Fitting an antibody to a helix-turn-helix regulator

How does an antibody grip a surface that water already serves well? This site on a bacterial helix-turn-helix transcriptional regulator is rich in charged and polar side chains, and burying them is costly unless the binder replaces the water they lose.

Target sequence: MDTLDSVFHALSDPTRRAILARLVQGEATVDQIRKPFEMSQPSVSRHLKVLEHAGLISTRIDGTSRPRRIEPAAFAAIEDWLEGYRAVWQANYARLDGVLEDLKQKDDAQ

Starting antibody variable domains: VH: QITLKESGPTLVKPTQTLTLTCTVSGFSLTIYDVNWIRQPPGKALEWLGVIAGGGIIKYNAAFMSRLTITKDNSKNQVVLTMNNMDPVDTATYYCARLPVYPSDDDESYWGQGTLVTVSS VL: DIQMTQSPSSLSASVGDRVTITCKASQDIEDLLAWYQQKPGKAPKLLIYDASSRATGVPDRFSGSGYGTDFTFTISSLQPEDIATYFCQQDDAYPYTFGQGTKLEIK

The two are predicted to dock like this:
């Protein structure tokens, strides 16, 4: 699946991650997003296009504005990829819980 | 080095199907879009369509009924198929990677183009 | 579709002159506009992207400006090798669309 590579590439930039953090709070226009980045920064519109190409955001046209919104479904590829790692950690936690229960039973018998 | 190269027939008869292959090197088709663009002699460029790194395909509505774009990421190939060719479709056909990523993408990369003539 | 209206269609100027070409989009495209140079028999070459950013290796005499719908491309001091056709292109929305071009000649 090509989708996972493009999503990780789009997320590899701190500005794009900050933009997504803003869009989690609600949709926003370019102007509403750009204000915190008004310095000698790369084009915010271009960053938004990279996120849109990866499917992480969408743009709608509202007569006088072009608000962007986060697309939660696009994060499913990341979530699926991470699921394997959670299984590893869950197995380790189950082993640790067993050790802790054994230690607790030993302390209670005292 | 990033390169794109178009290959395929240079002469097609009216009503026939055109198939062009774009062979790319130096970048991943799983990340970067490849666009097909044509230029009729002495006229403006016309965007035909794009196949995105993630596999999404978009076509120019004017050509959509006749146009198919596919790719094979492992072969570094993008293929354009255009049905029912007409003499007005005579043009130089380009495949191109256009700028998308601000940190990596301050340049466009075009193939040399291939002139396709549609004539009896 | 977003229409790109470019002006003038042709232009004749002397070496050393300042050359200005304009491009107007039929709707707001923010700064998602590129300028290309095309010499006869060759593929277009990107000069300016995102309205005002020079592509790698492009001389300082080439510049661009604009935001929204009105864009300007400037050659500050025309050189003999700048004979070409120049195009604007929007990449805000599909289908990507191009200006009709400005043919630049040296007199």
């Amino acid at each position: 699946m090509d989708t996972l590579d493009s999503v990780f590439h789009a997320l590899s930039d701190p500005t794009r991650r900050a933009i997504l953090a803003r869009l989690v709070q609600g949709e926003a226009t370019v102007d509403q997003i750009r204000k915190p980045f008004e310095m000698s920064q790369p084009s915010v519109s271009r960053h938004l296009k990279v996120l849109e190409h990866a499917g992480l955001i969408s743009t709608r046209i509202d007569g006088t504005s072009r608000p962007r919104r986060i697309e939660p479904a696009a994060f499913a590829a990341i979530e699926d990829w991470l699921e394997g790692y959670r299984a590893v950690w869950q197995a380790n936690y189950a082993r640790l819980d067993g050790v802790l229960e054994d230690l607790k039973q030993k302390d209670d018998a005292q | 080095q990033i390169t794109l190269k178009e290959s395929g027939p240079t002469l097609v008869k009216p009503t026939q199907t055109l198939t062009l292959t774009c062979t790319v090197s130096g970048f991943s088709l799983t990340i970067y879009d490849v666009n097909w663009i044509r230029q009729p002699p002495g006229k403006a460029l016309e965007w035909l369509g794009v196949i995105a790194g993630g596999g999404i395909i978009k076509y120019n509505a004017a050509f959509m009924s006749r146009l198919t774009i596919t790719k094979d990421n492992s072969k570094n190939q993008v293929v354009l198929t255009m049905n029912n060719m007409d003499p007005v479709d005579t043009a130089t056909y380009y495949c191109a990677r256009l700028p998308v990523y601000p940190s990596d993408d301050d340049e466009s990369y075009w193939g040399q183009g291939t002139l396709v003539t549609v004539s009896s | 579709d977003i229409q790109m209206t470019q002006s003038p269609s042709s232009l004749s100027a002397s070496v050393g002159d300042r050359v200005t070409i304009t491009c107007k989009a039929s709707q707001d495209i923010e700064d998602l506009l590129a300028w290309y140079q095309q010499k006869p028999g060759k593929a277009p070459k990107l000069l300016i992207y995102d309205a005002s950013s020079r592509a790698t290796g492009v001389p300082d005499r080439f510049s661009g400006s604009g935001y929204g719908t009105d864009f300007t491309f400037t050659i500050s001091s025309l050189q003999p090798e700048d004979i070409a056709t120049y195009f604007c292109q929007q990449d805000d929305a599909y289908p990507y669309t191009f200006g009709q071009g400005t043919k630049l000649e040296i007199k």

All structures and binding effects here come from computational prediction, not from experiments. Numbering runs sequentially along each chain. Antibody residues are marked heavy-chain or light-chain, and all others belong to the target. Each step modifies the working design, the best so far.

What follows from heavy-chain Asp104→Gln with light-chain Glu30→Tyr, Asp92→Tyr and Tyr96→Asn? The two light-chain acids form salt bridges to Lys49, Arg66 and Arg68 between them, while the other positions graze His9 and His53. The predicted loss is large. No reliable pose emerges, so blaming the missing charges is only an inference.

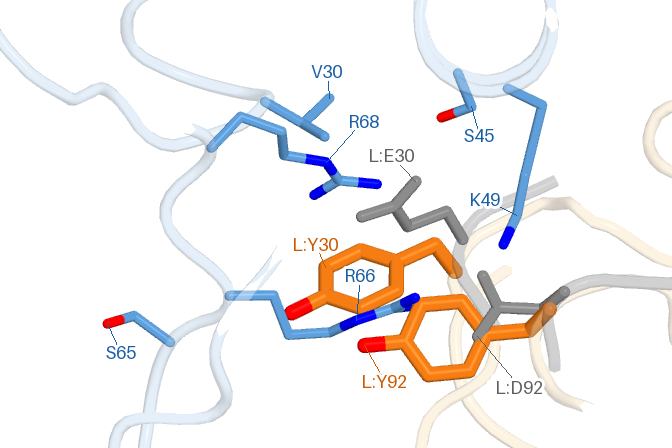
Light-chain Glu30→Tyr and Asp92→Tyr, overlaid on the earlier pose, with old side chains gray, new ones orange, and target residues including Lys49, Arg66 and Arg68 blue. Here and below, any dashes link polar atoms that lie close in one sampled model; the text counts only contacts that most of the models share.

What about heavy-chain Pro99→Trp and Tyr101→Glu? The proline grazes Arg46, and the tyrosine rests on His9 and Val50. Predicted binding is improved, and both swaps enter the working design. Tryptophan lies against Arg46, while glutamate keeps the tyrosine's partners and hydrogen-bonds to His9. Either the packing or the polar bond could be responsible.

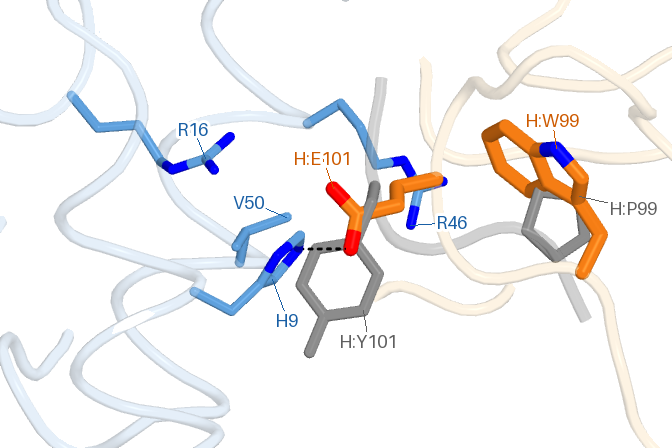
Heavy-chain Pro99→Trp and Tyr101→Glu, with His9, Arg16, Arg46 and Val50.

How do heavy-chain Asp33→Ser and light-chain Glu30→Asp and Ala93→Ile fare? The aspartate brushes His53, the glutamate engages Val30, Ser45, Arg66 and Arg68, and the alanine has no steady partner. Predicted affinity decreases sharply. Isoleucine reaches Arg66, but the shortened acid keeps only its Ser45 hydrogen bond, suggesting that the lost arginine salt bridges matter.

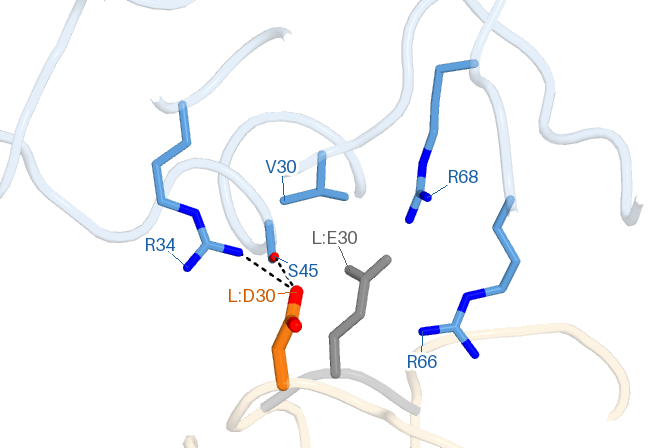
Light-chain Glu30→Asp, with Ser45, Arg66 and Arg68.

What if those same swaps come with light-chain Ile29→Trp, replacing a residue that skims Arg66? The predicted effect is positive, and all four are kept. The tryptophan makes a backbone hydrogen bond with Gln41, and light-chain Asp30 now bridges Arg66 and Arg68. Only the tryptophan separates this variant from the previous one, so it makes the difference here, perhaps by seating the loop where the shorter acid can reach.

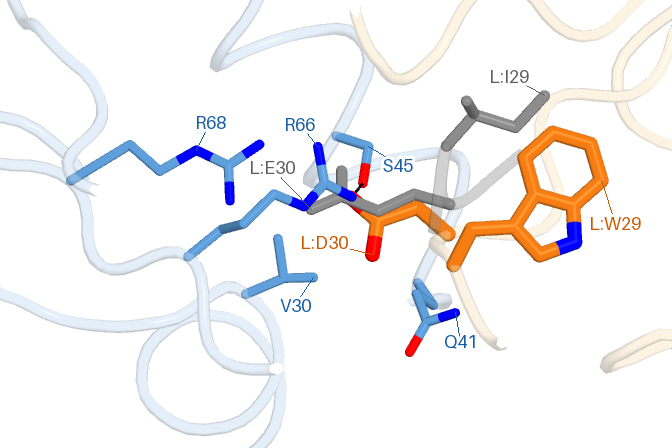
Light-chain Glu30→Asp and Ile29→Trp, with Gln41, Ser45, Arg66 and Arg68.

Where do heavy-chain Val100→Pro and light-chain Asp30→Glu and Leu32→His lead? Valine touches His53, aspartate holds the arginine pair, and leucine nestles among Pro42, Ser45, Arg46 and Lys49. Predicted binding is reduced. Proline contacts Arg46 instead, glutamate misses Arg66, and histidine misses Lys49. Any of these shifts could contribute.

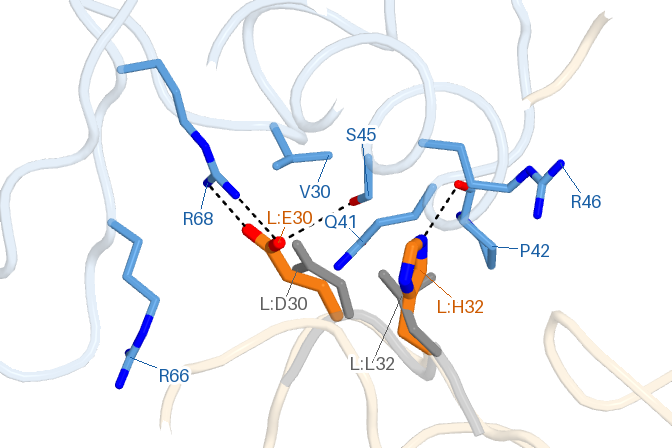
Light-chain Asp30→Glu and Leu32→His, with Pro42, Arg46, Arg66 and Arg68.

What would you expect from heavy-chain Ala52→Gly, Gly54→Thr and Glu101→Met plus light-chain Asp91→Leu? The first two contact His53, and the acids pair with Arg16 and Arg46 respectively. The result is a large predicted loss, without a trustworthy pose. Leaving those arginines unpaired is a plausible cost, although the swaps beside His53 may also matter.

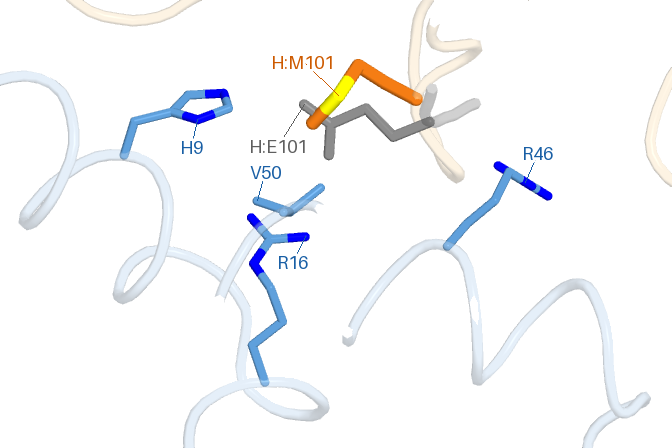
Heavy-chain Glu101→Met, with His9, Arg16, Arg46 and Val50.

And heavy-chain Ile56→Ser with light-chain Tyr96→Gln? The isoleucine only brushes Glu52 and Gly55, and the tyrosine Lys49. Predicted affinity decreases. Neither replacement keeps steady contact, but such faint interactions hardly explain the result.

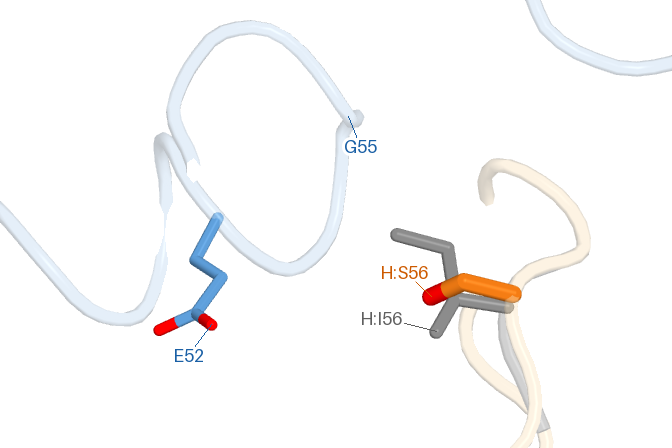
Heavy-chain Ile56→Ser, with Glu52 and Gly55.

How does the design respond to heavy-chain Tyr32→Phe and Ile56→Pro with light-chain Leu32→Tyr? The old tyrosine has no steady partner, the isoleucine skims Glu52 and Gly55, and the leucine lies along the helix from Pro42 to Lys49. Predicted binding is greatly reduced. Proline meets Gly55, but the new tyrosine retains only Pro42, and light-chain Asp30 loses Ser45 and Arg66. This ring may unsettle the neighbouring acid.

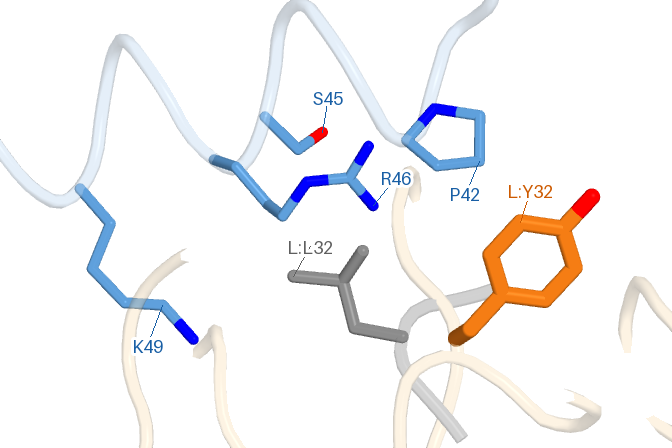
Light-chain Leu32→Tyr, with Pro42, Ser45, Arg46 and Lys49.

What comes of light-chain Asp30→Glu, Leu32→Phe and Asp92→Asn? Both aspartates pair with Arg66, and the leucine covers that same helix. The predicted effect is strongly negative. Neither replacement for aspartate bridges Arg66, and phenylalanine touches only Pro42, so poorer pairing and packing probably combine.

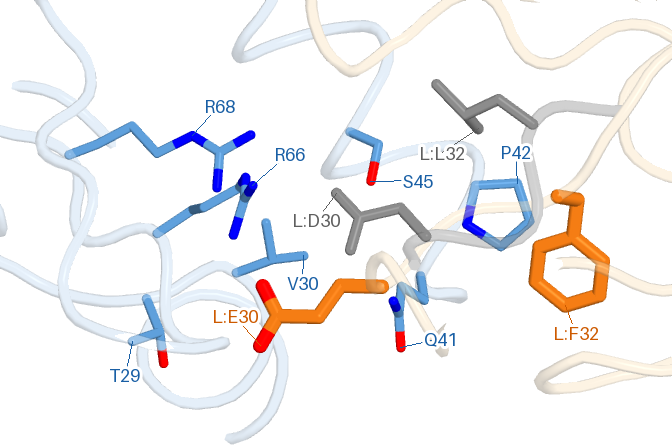
Light-chain Asp30→Glu and Leu32→Phe, with Pro42, Ser45, Arg66 and Arg68.

What if heavy-chain Trp99→Pro and light-chain Trp29→Ile and Asp30→Glu restore the starting residues? The tryptophans contact Arg46 and Gln41, and the aspartate bridges Arg66 and Arg68. Predicted affinity decreases steeply. Proline scarcely reaches Arg46, isoleucine has no steady partner, and glutamate lacks the Arg66 bridge. The cost may be spread across both chains.

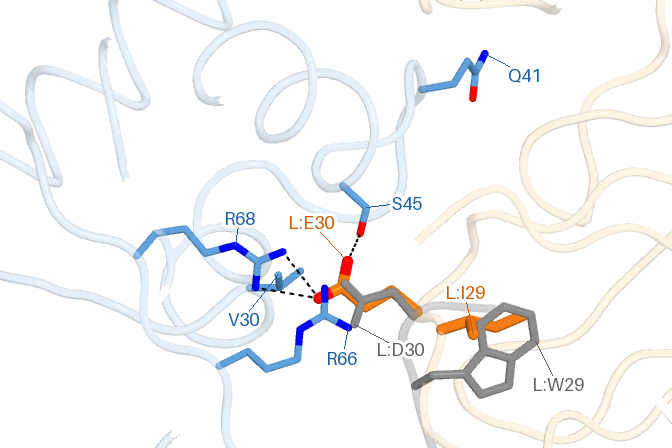
Light-chain Asp30→Glu and Trp29→Ile, with Gln41, Arg66 and Arg68.

What happens with heavy-chain Thr30→Ser and Trp99→Val? Threonine contacts Asp2, Asp5 and Ser6, while tryptophan leans on Arg46. Predicted binding is essentially unchanged, and the working design stays. Serine preserves the hydrogen bonds to Asp5 and Ser6, and valine contacts Arg46 while adding a backbone hydrogen bond to it. A large ring seems dispensable here.

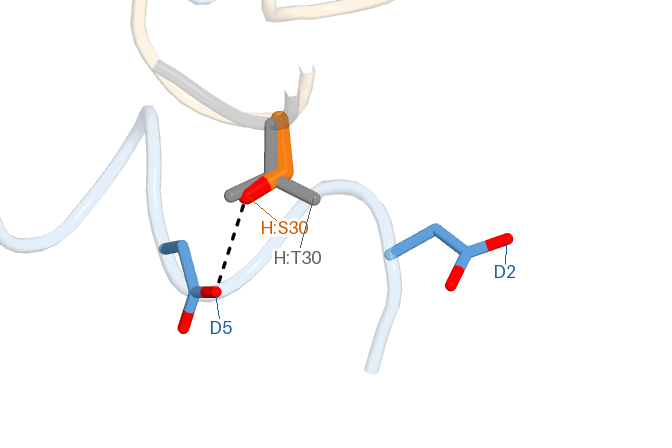
Heavy-chain Thr30→Ser, with Asp2 and Asp5.

How about light-chain Asp30→Gln and Leu32→Trp, replacing the acid at Arg66 and Arg68 and the leucine on the helix? A large predicted loss follows. Tryptophan keeps all the leucine's partners, and glutamine still bonds to Ser45, but it forms no salt bridges. Missing charge is a likely cause, though light-chain Trp29 also loses its Gln41 bond.

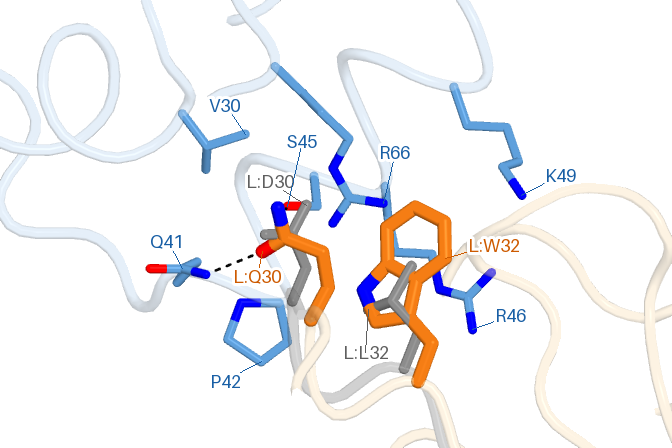
Light-chain Asp30→Gln and Leu32→Trp, with Gln41, Ser45, Arg46 and Arg66.

What do heavy-chain Gly53→Tyr and light-chain Asp30→Asn, Asp50→Leu and Tyr94→Phe do together? Glycine grazes Ser6 and His53, the acids pair with Arg66, Arg68 and Arg46, and the old tyrosine brushes His53. Predicted binding is much reduced. The new tyrosine packs broadly over Ser6, His9, His53 and Ala54, but asparagine and leucine offer no charge. Added packing apparently cannot repay the lost salt bridges.

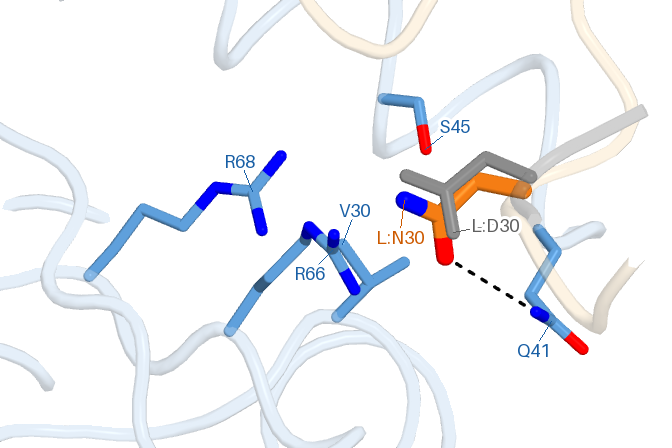
Light-chain Asp30→Asn, with Gln41, Ser45, Arg66 and Arg68.

Suppose heavy-chain Thr30→Ser accompanies light-chain Trp29→Ile and Asp30→Glu: what then? The outgoing residues engage the target's amino-terminal end, Gln41 and the arginine pair, respectively. The predicted effect is negative. Glutamate bridges both arginines, but the pose shifts, the Gln41 bond disappears, and heavy-chain Ser30 and Ile31 lose contacts. Charge pairing alone seems insufficient to preserve the fit.

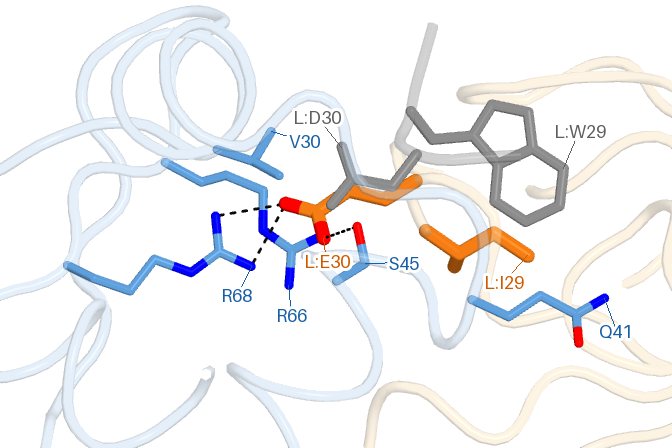
Light-chain Asp30→Glu and Trp29→Ile, with Gln41, Ser45, Arg66 and Arg68.

Which way do heavy-chain Val100→Leu and light-chain Trp29→Asn and Asp30→Ala move things? Valine rests on His53, tryptophan bonds to Gln41, and aspartate engages Gln41, Ser45 and the arginine pair. Predicted affinity decreases greatly. Leucine adds contact with Lys49, but neither light-chain replacement holds the target, which probably outweighs that addition.

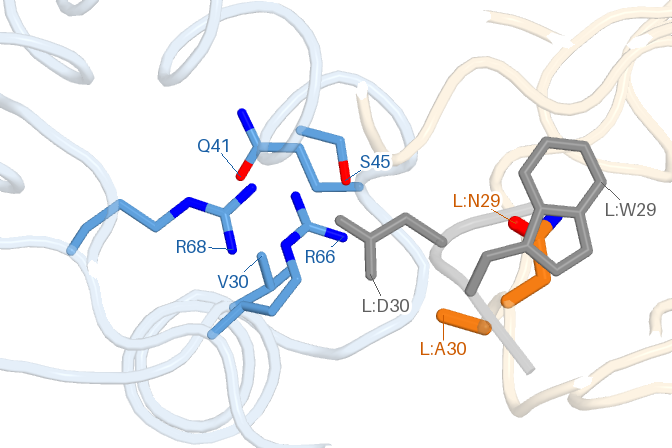
Light-chain Asp30→Ala and Trp29→Asn, with Gln41, Ser45, Arg66 and Arg68.

What of heavy-chain Glu101→Tyr with light-chain Asp30→Glu, Leu32→Phe and Ile93→Ala? The old glutamate contacts His9, Arg16 and Val50, while the light-chain residues cover the Gln41 to Lys49 helix, Arg66 and Arg68. The predicted loss is large, and the pose is too uncertain for contacts to explain it.

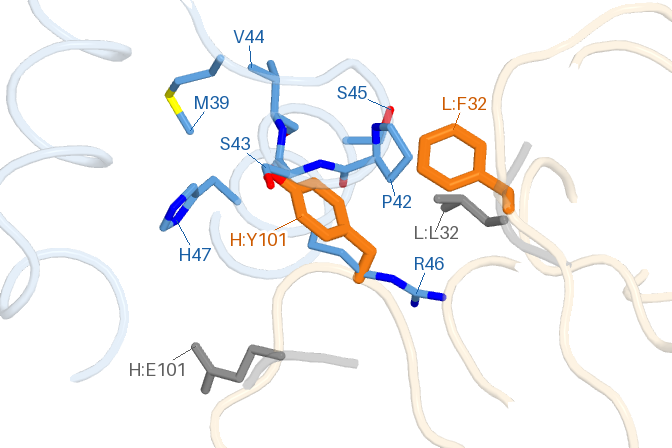
Heavy-chain Glu101→Tyr and light-chain Leu32→Phe, overlaid on the earlier pose, with Pro42, Ser45, Arg46 and His47.

How do heavy-chain Ala52→Ser, Asp104→Pro and Glu107→Gln fare? Alanine sits against His53, and neither acid steadily touches the target. Predicted affinity increases, and all three swaps are kept. Serine retains the packing and hydrogen-bonds to the His53 backbone, while heavy-chain Ile56 settles against Gly55. The new bond may help, but the proline and glutamine, still without partners, could act through loop shape or charge.

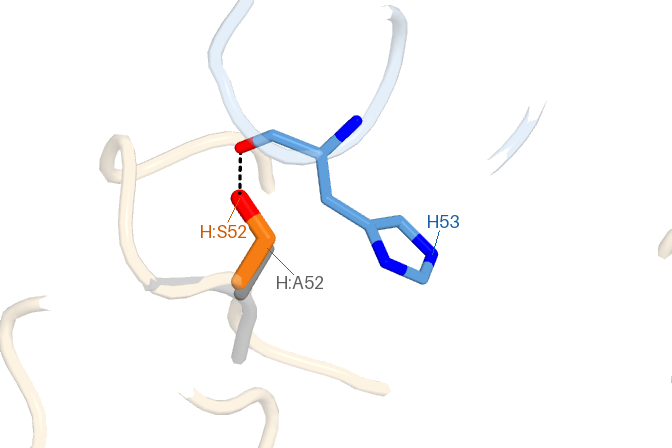
Heavy-chain Ala52→Ser, with His53.

This design is the overall best, with predicted binding greatly improved over the start. It carries heavy-chain Ser33, Ser52, Trp99, Glu101, Pro104 and Gln107, and light-chain Trp29, Asp30 and Ile93.

Final sequence: VH: QITLKESGPTLVKPTQTLTLTCTVSGFSLTIYSVNWIRQPPGKALEWLGVISGGGIIKYNAAFMSRLTITKDNSKNQVVLTMNNMDPVDTATYYCARLWVEPSPDDQSYWGQGTLVTVSS VL: DIQMTQSPSSLSASVGDRVTITCKASQDWDDLLAWYQQKPGKAPKLLIYDASSRATGVPDRFSGSGYGTDFTFTISSLQPEDIATYFCQQDDIYPYTFGQGTKLEIK

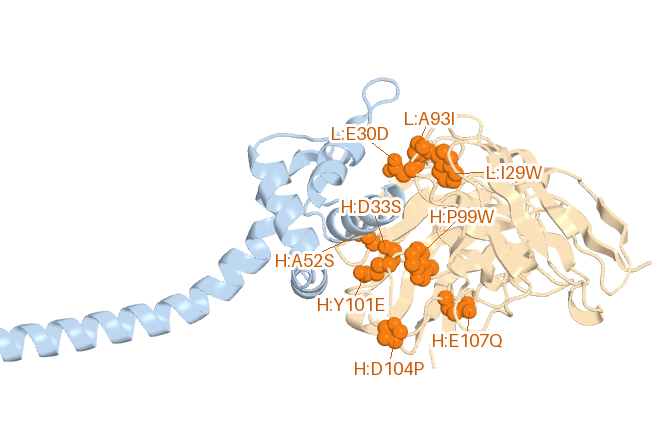
The final complex, with the target pale blue, the binder pale orange, and side chains that differ from the start as orange spheres.

So what does this target want? The predictions favor acids facing its arginines: light-chain Asp30 at Arg66 and Arg68, light-chain Asp92 at Arg66, light-chain Asp50 and Asp91 at Arg46, and heavy-chain Glu101 at Arg16 and His9. The clearest lesson concerns context, since light-chain Asp30 is favored when tryptophan sits beside it.

Around these charges, the predictions favor light-chain Leu32 against the helix, tryptophan or valine at heavy-chain position 99 against Arg46, and small hydroxyl side chains at heavy-chain positions 30 and 52 for Asp5 and His53. They disfavor neutralizing the paired acids, even with extra packing elsewhere, and placing rings at light-chain position 32, though those swaps always come in company and their individual costs remain uncertain.